# Fitting a nanobody to an Agrobacterium DUF3850 protein

A surface that mixes nonpolar side chains with exposed backbone poses two chemical problems at once. A binder must cover the hydrophobic groups closely, and it must supply hydrogen bond partners for the polar groups that it takes out of water. The site considered here, on a DUF3850 domain-containing protein from Agrobacterium, spreads such a mixture across strands, loops and helices.

Target sequence: MPAIHDLKCLAPFYDAIVRGEKTFDVRKDDRAFQAGDTINLLRVDTNPGDYAHYPVLVCRVVYVLRGGQFGIEPGYVVLGIRYGAMEPQ

Starting nanobody: DVQLVESGGGLVQPGGSLRLSCAASGDISRFDQMGWYRQAPGKQRELVATITNNGHTIYADSVKGRFTISRDNAKNTVYLQMNSLRPEDTAVYYCNAIRLLRSGRVLNYWGQGTLVTVSS

The predicted pose of the binder on its target:
């Protein structure tokens, strides 16, 4: 079963995803991220708790590049994401 | 539980306009955001537009300048005004609602959809 991950996303990265410039997310590999999973990105800046003022970015994970290769530290993951695309219910 | 019911779909000619409505069974002020997605045959469901309680919006690039999302909390309804319709806008349109729990958990709710066909 695909998993759903509710994650915080720093405002500059969030804004770049909305603009279509950033199609990936880099973070600690502290969950079982898999292709097909959903990531819900909550916008955060210097004011914790304001994430309800901005739309949640619903993203589908389309690729997983785990760390320990290409200069990416072990314990980190690069998630290829598509904002606004979802698996059919 | 929460029910979302879309209406206003139908057949329209290219260049025409249509307004979709989504009525909620509960108070929509409980939701932190409302939105519209669409799914054409053989494609994934994609975001069209979303709006937060404080009026912040995001639109898909393909609809910017043609579609407008709005909400009317007094009528417990969210709208999608679709202008300058094109055949590629043909899809089932789904209403979406999101509730953010204090823990940061995201709850998604979906309607059953309304068909929009843009064809000459």
């Amino acid at each position: 079963m695909p998993a759903i991950h509710d994650l915080k996303c720093l405002a500059p990265f969030y804004d770049a995803i909305v603009r279509g410039e950033k199609t990936f997310d880099v973070r600690k590999d502290d969950r079982a991220f898999q292709a097909g999973d959903t990531i819900n990105l909550l916008r955060v800046d210097t004011n914790p708790g304001d994430y309800a003022h901005y739309p949640v970015l619903v993203c589908r994970v389309v690729y997983v590049l785990r760390g320990g290769q290409f200069g990416i530290e072990p314990g980190y993951v690069v998630l290829g994401i598509r904002y606004g695309a979802m698996e059919p219910q | 539980d929460v029910q979302l019911v879309e209406s206003g779909g139908g057949l329209v000619q290219p260049g025409g306009s249509l307004r979709l409505s989504c009525a909620a069974s509960g108070d929509i002020s409980r939701f932190d955001q409302m939105g519209w997605y669409r799914q054409a045959p053989g494609k994934q469901r994609e975001l069209v537009a979303t709006i937060t309680n404080n009026g912040h919006t995001i639109y898909a690039d393909s609809v910017k300048g043609r579609f407008t999302i709005s909400r009317d909390n007094a009528k417990n309804t969210v709208y999608l005004q679709m202008n300058s319709l094109r055949p590629e806008d043909t899809a089932v349109y789904y209403c979406n609602a999101i509730r953010l729990l204090r823990s940061g958990r995201v709850l998604n709710y979906w309607g059953q959809g309304t068909l929009v066909t843009v064809s000459s």

All structures and binding outcomes below are predictions from a computer model, and none has been measured. Residues are numbered sequentially along each chain, without an antibody numbering scheme.

In the starting model, the nanobody's CDR1 and CDR2 loops gather around target H53 to V56. CDR3 reaches target D6, N40, L42, Y51, A52 and V56, while the framework meets the target's C-terminal stretch. Each mutation is made in the working design, the best nanobody so far, and is compared with it.

## Design 1: T52H

The CDR2 mutation T52H is predicted to be deleterious. In the starting nanobody, T52 nestles against target H53, Y54 and P55. With histidine, the nanobody docks differently, and the new side chain meets target I4 instead. The imidazole ring is probably too large for the space that threonine occupies.

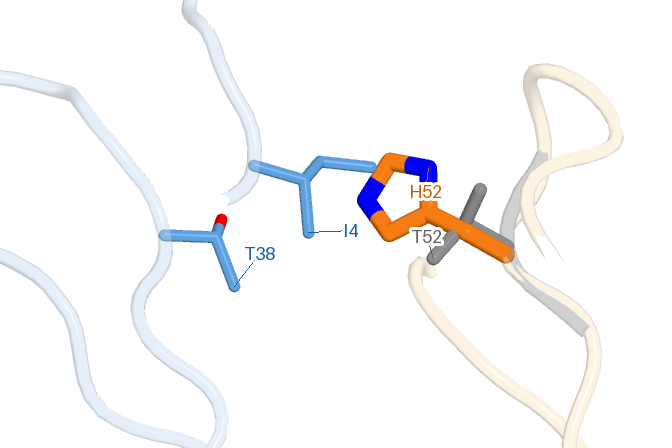
T52H near target I4 and T38, with the old binder laid onto the new pose, the old side chain gray, the new one orange and target residues blue. Throughout, dashed lines are the polar contacts of just the one model drawn; some don't hold up in repeat predictions, and the text doesn't count them.

## Design 2: T50R

T50R, also in CDR2, is strongly disfavored by the calculation. The original threonine rests against target P55, whereas the arginine variant cannot be placed reliably on the target. A long, charged side chain plausibly fits poorly beside the nonpolar proline ring, although there are no dependable new contacts to confirm this.

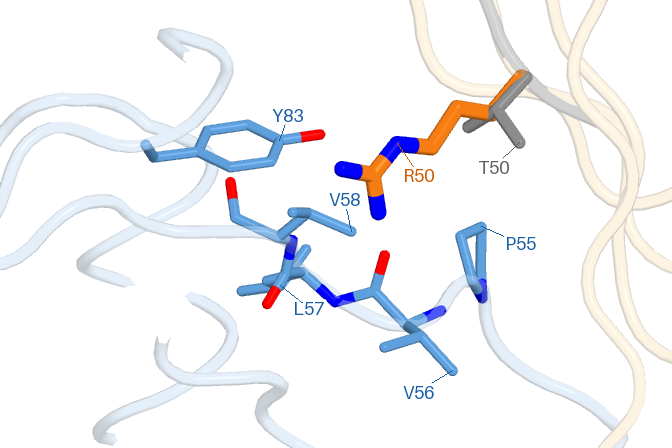
T50R laid onto the earlier design's pose, with target P55, V56, L57, V58 and Y83.

## Design 3: T50I

With T50I, the nanobody is expected to be a weaker binder. Threonine's contact with target P55 again gives way to an uncertain binding mode. Isoleucine keeps the β-branch but is larger and lacks the hydroxyl. Taken with arginine, it suggests that this position needs threonine's small size, its hydroxyl, or both.

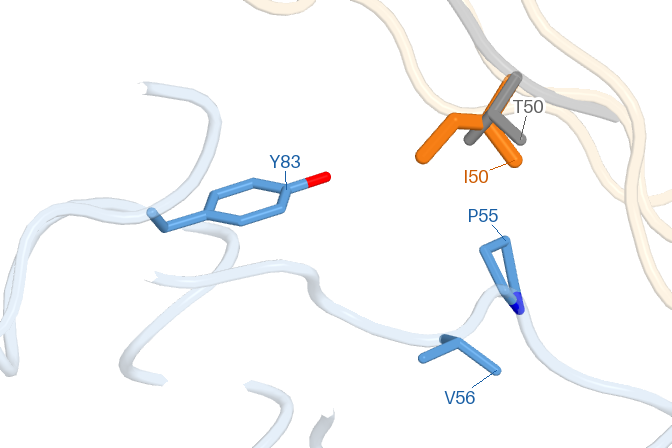
T50I laid onto the earlier design's pose, with target P55, V56 and Y83.

## Design 4: Q33F

The CDR1 mutation Q33F is far inferior by the score. Nanobody Q33 both lies against target P55 and forms a hydrogen bond to the backbone of target V56. The phenylalanine variant has no well-defined docking geometry. Its ring cannot replace the amide as a hydrogen bond partner, which may explain the loss.

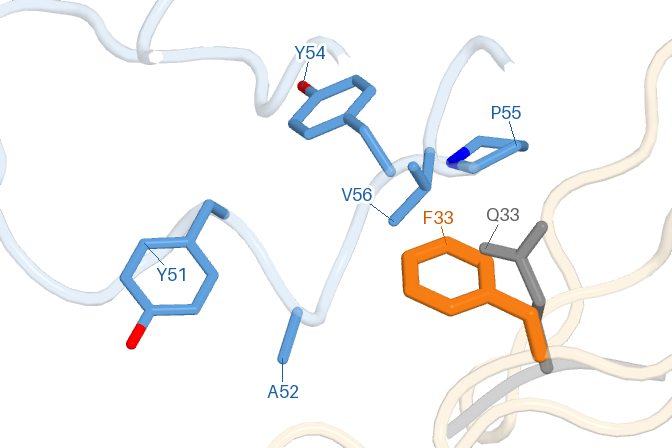
Q33F laid onto the earlier design's pose, with target Y51, A52, Y54, P55 and V56.

## Design 5: H56N

The CDR2 mutation H56N is predicted to be beneficial. Histidine leans on target Y54 and P55, while the smaller asparagine exchanges those contacts for a hydrogen bond to the backbone of target H53. A short amide seems well suited to reaching this exposed main chain. H56N is carried forward in the working design.

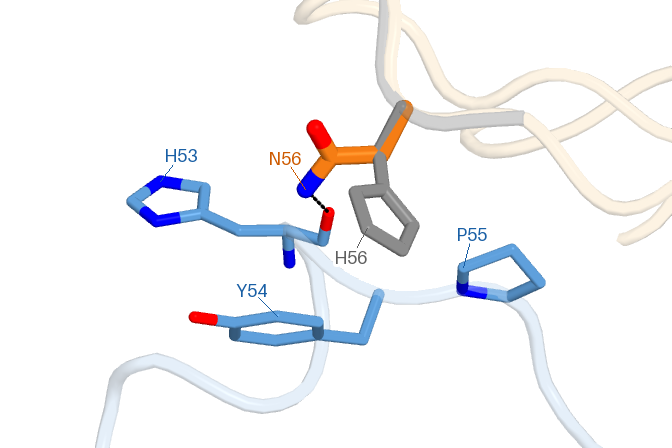
H56N beside target H53, Y54 and P55.

## Design 6: N108R

The calculation disfavors N108R, in CDR3. Asparagine only grazes target N40 and V58, whereas arginine forms a hydrogen bond to the first and lies against the second. Elsewhere, nanobody I58 loses its contact with target Y83. That loss, or the cost of immobilizing a flexible side chain, may outweigh the local gains.

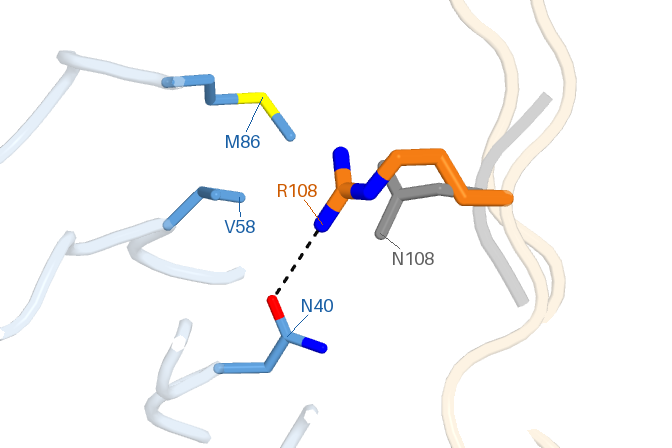
N108R beside target N40, V58 and M86.

## Design 7: N56L

N56L is inferior to the working design by the score. Leucine restores the contacts with target Y54 and P55 that histidine makes, but gives up asparagine's hydrogen bond to the target H53 backbone. Nanobody T52, which also bonds to that backbone in the working design, loses its hold on H53 altogether.

A new contact between nanobody Q33 and target V56 does not compensate. Since asparagine outranks both histidine and leucine, backbone hydrogen bonding appears to matter more than surface coverage at this CDR2 position.

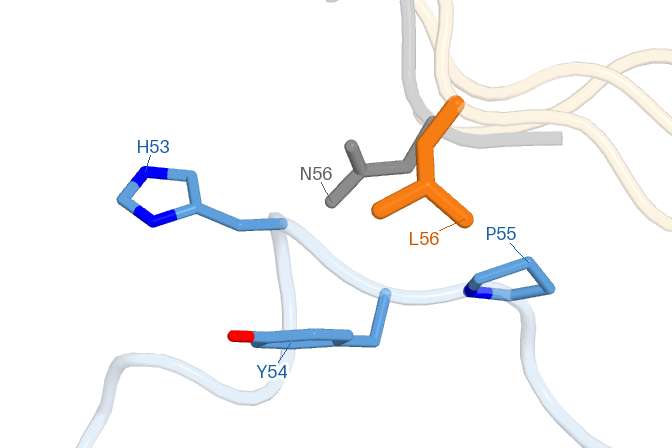
N56L beside target H53, Y54 and P55.

## Design 8: T52F

The T52F variant is expected to be a much weaker binder. In the working design, T52 fits against target H53, Y54 and P55 and bonds to the H53 backbone. With phenylalanine, the model finds no trustworthy arrangement of the complex. As with histidine, a ring probably demands too much room, and the hydroxyl is lost as well.

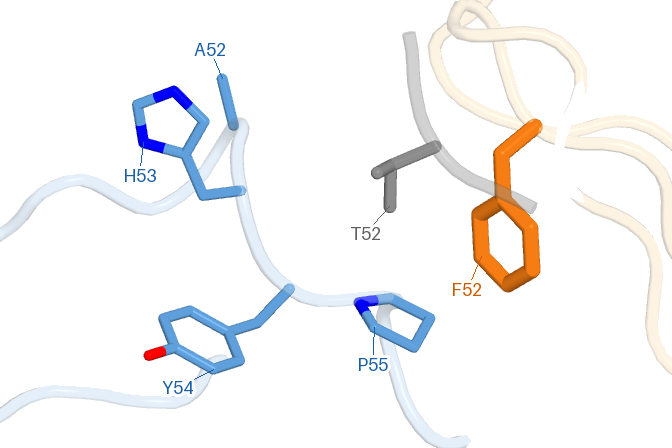
T52F with target A52, H53, Y54 and P55.

## Design 9: T52L

T52L is predicted to be strongly deleterious. Leucine still touches target Y54 and P55, but neither contacts nor bonds to target H53. The disruption spreads through CDR2: nanobody N54 and N56 lose their interactions with target H53, and nanobody I58 leaves target V18. All three replacements of T52 are consistent with a small, hydroxyl-bearing residue helping to seat the whole loop.

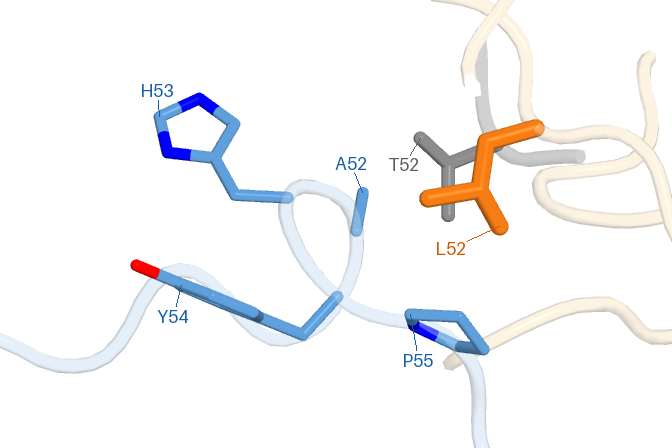
T52L beside target A52, H53, Y54 and P55.

## Design 10: Q33Y

The calculation heavily disfavors Q33Y. Glutamine's contact with target P55 and its bond to the target V56 backbone give way to a complex of uncertain geometry. Tyrosine can form hydrogen bonds, but its hydroxyl sits at the far end of a rigid ring and is unlikely to reach the place that the amide occupies.

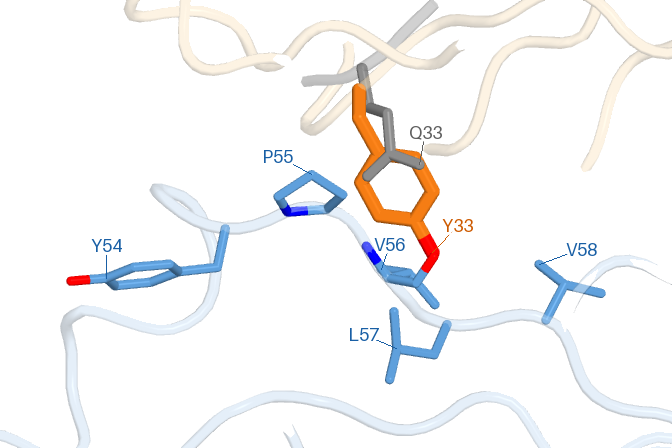
Q33Y laid onto the earlier design's pose, with target Y54 through V58.

## Design 11: G104L

With G104L in CDR3, the nanobody is expected to be a stronger binder. Glycine, having no side chain, makes only marginal contact with target D6, L42 and Y51. Leucine settles against target L42 and Y51, and nanobody D32 gains a contact with target A52. Covering this aliphatic and aromatic patch is the likely source of the gain. The working design now carries H56N/G104L.

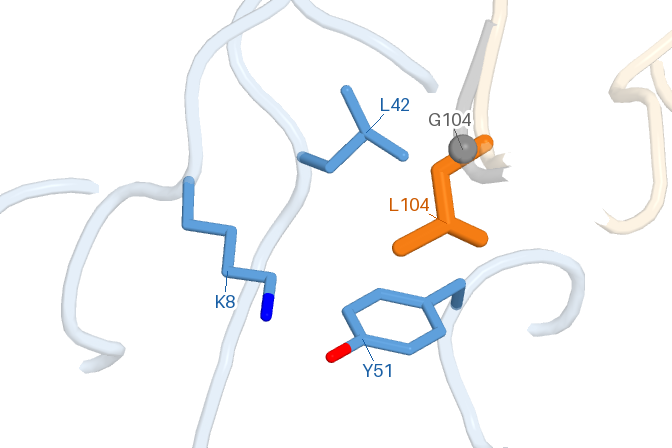
G104L beside target K8, L42 and Y51.

## Design 12: R105L

R105L, at the next CDR3 position, is disfavored by the calculation. Arginine and leucine alike merely brush target D6. Nanobody L104 gains a contact with target K8 and nanobody V106 gains one with target L42, while nanobody D32 parts from target A52. These mixed changes do not clearly explain the result.

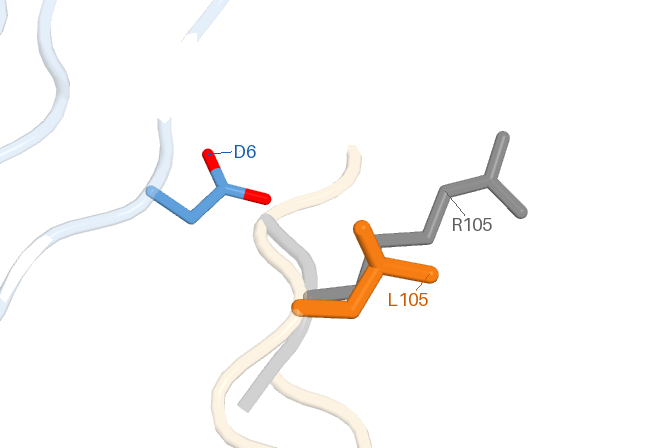
R105L near target D6.

## Design 13: Q33M

By the score, Q33M is far inferior. In place of glutamine's defined fit against target P55 and V56, the variant has no reliable binding mode. Methionine is flexible and close to glutamine in size, so bulk alone is an unlikely explanation. All three replacements lack the amide, which points to its hydrogen bond with the target V56 backbone as the important feature.

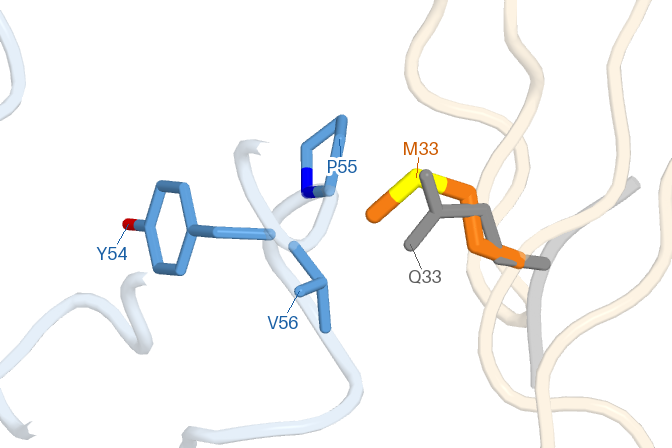
Q33M laid onto the earlier design's pose, with target Y54, P55 and V56.

## Design 14: L104I

L104I is predicted to be deleterious. Isoleucine keeps leucine's contacts with target L42 and Y51 and adds target D6 and K8, while nanobody D32 loses target A52. The two side chains are isomers, so shape is presumably responsible. Branching nearer the backbone may constrain the loop or press nonpolar atoms against charged groups.

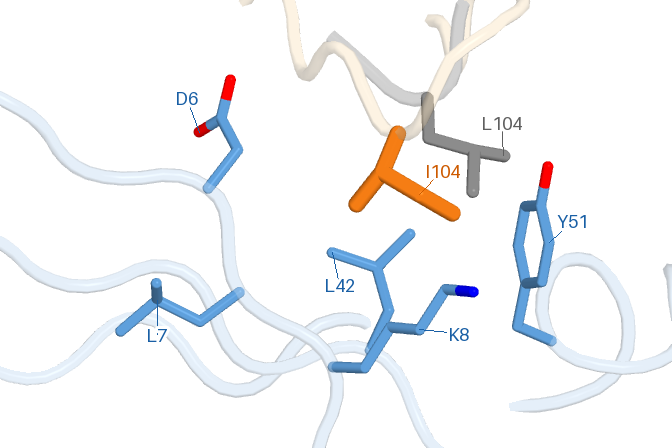
L104I beside target D6, L7, K8, L42 and Y51.

## Design 15: L100P

A much weaker binder is expected from L100P, in CDR3. Leucine spans target L42, Y51 and A52, but proline reaches only the last two. Nanobody L104 also loses target L42, nanobody D32 loses target A52, and nanobody T52 loses its bond to the target H53 backbone. Proline is shorter and restricts the main chain, so it probably both uncovers the hydrophobic patch and shifts the loops.

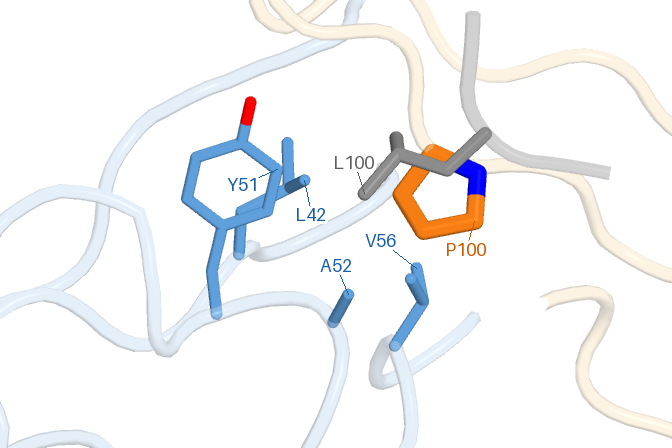
L100P beside target L42, Y51, A52 and V56.

## Design 16: I98F

The CDR3 mutation I98F is strongly disfavored by the calculation. Isoleucine touches target V56, and phenylalanine extends to target V58 as well. However, nanobody T50, I58 and L100 lose their contacts with target P55, Y83 and A52, respectively. The larger ring may act as a wedge, gaining contact locally while lifting other parts of the interface.

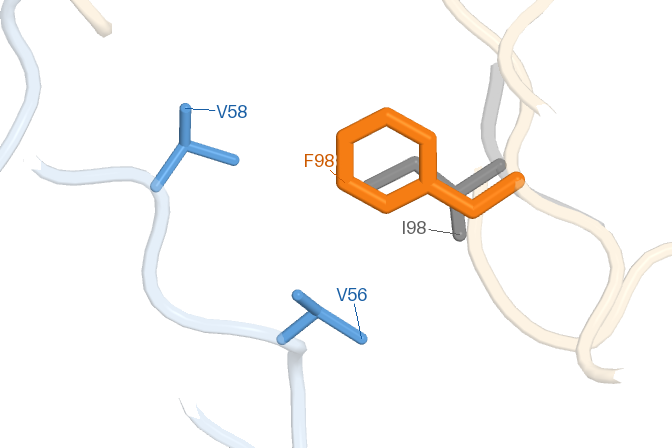
I98F beside target V56 and V58.

## The final design and what the target favors

The best design is H56N/G104L. It is far superior to the starting nanobody by the score, although its interface is predicted with only moderate confidence.

Final nanobody: DVQLVESGGGLVQPGGSLRLSCAASGDISRFDQMGWYRQAPGKQRELVATITNNGNTIYADSVKGRFTISRDNAKNTVYLQMNSLRPEDTAVYYCNAIRLLRSLRVLNYWGQGTLVTVSS

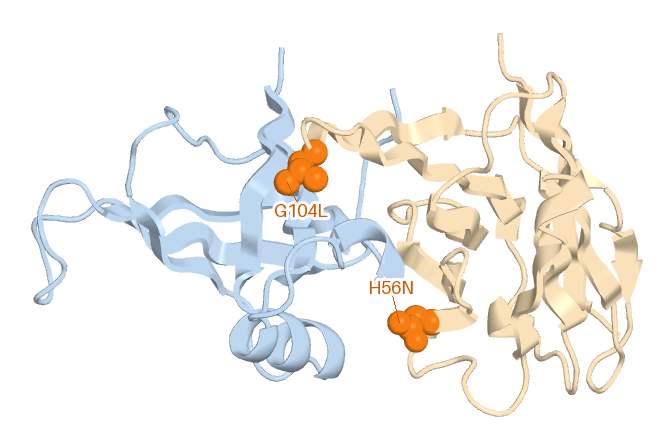
The final complex, with the target pale blue, the nanobody pale orange and the side chains changed by H56N/G104L as orange spheres.

The predictions favor precisely placed polar side chains along the target's exposed backbone from H53 to V56. On the nanobody, this means glutamine at 33 to bond with target V56, and threonine at 52 and asparagine at 56 to bond with target H53. Nearby, the fit appears tight, favoring threonine at 50 against target P55 and isoleucine at 98 against target V56.

The patch at target L42 and Y51 calls for hydrophobic cover, best supplied among the residues tried by leucines at nanobody positions 100 and 104. Nanobody R45 and L47 also form backbone hydrogen bonds with target M86 and G84, and the backbone of nanobody V106 bonds to target D6, though no mutation tests these positions.

The predictions argue against larger side chains at nanobody positions 50, 52 and 98, loss of the amide at 33 or 56, proline at 100, isoleucine at 104, leucine at 105 and arginine at 108. They favor added contact where it suits the local chemistry and leaves the rest of the interface seated.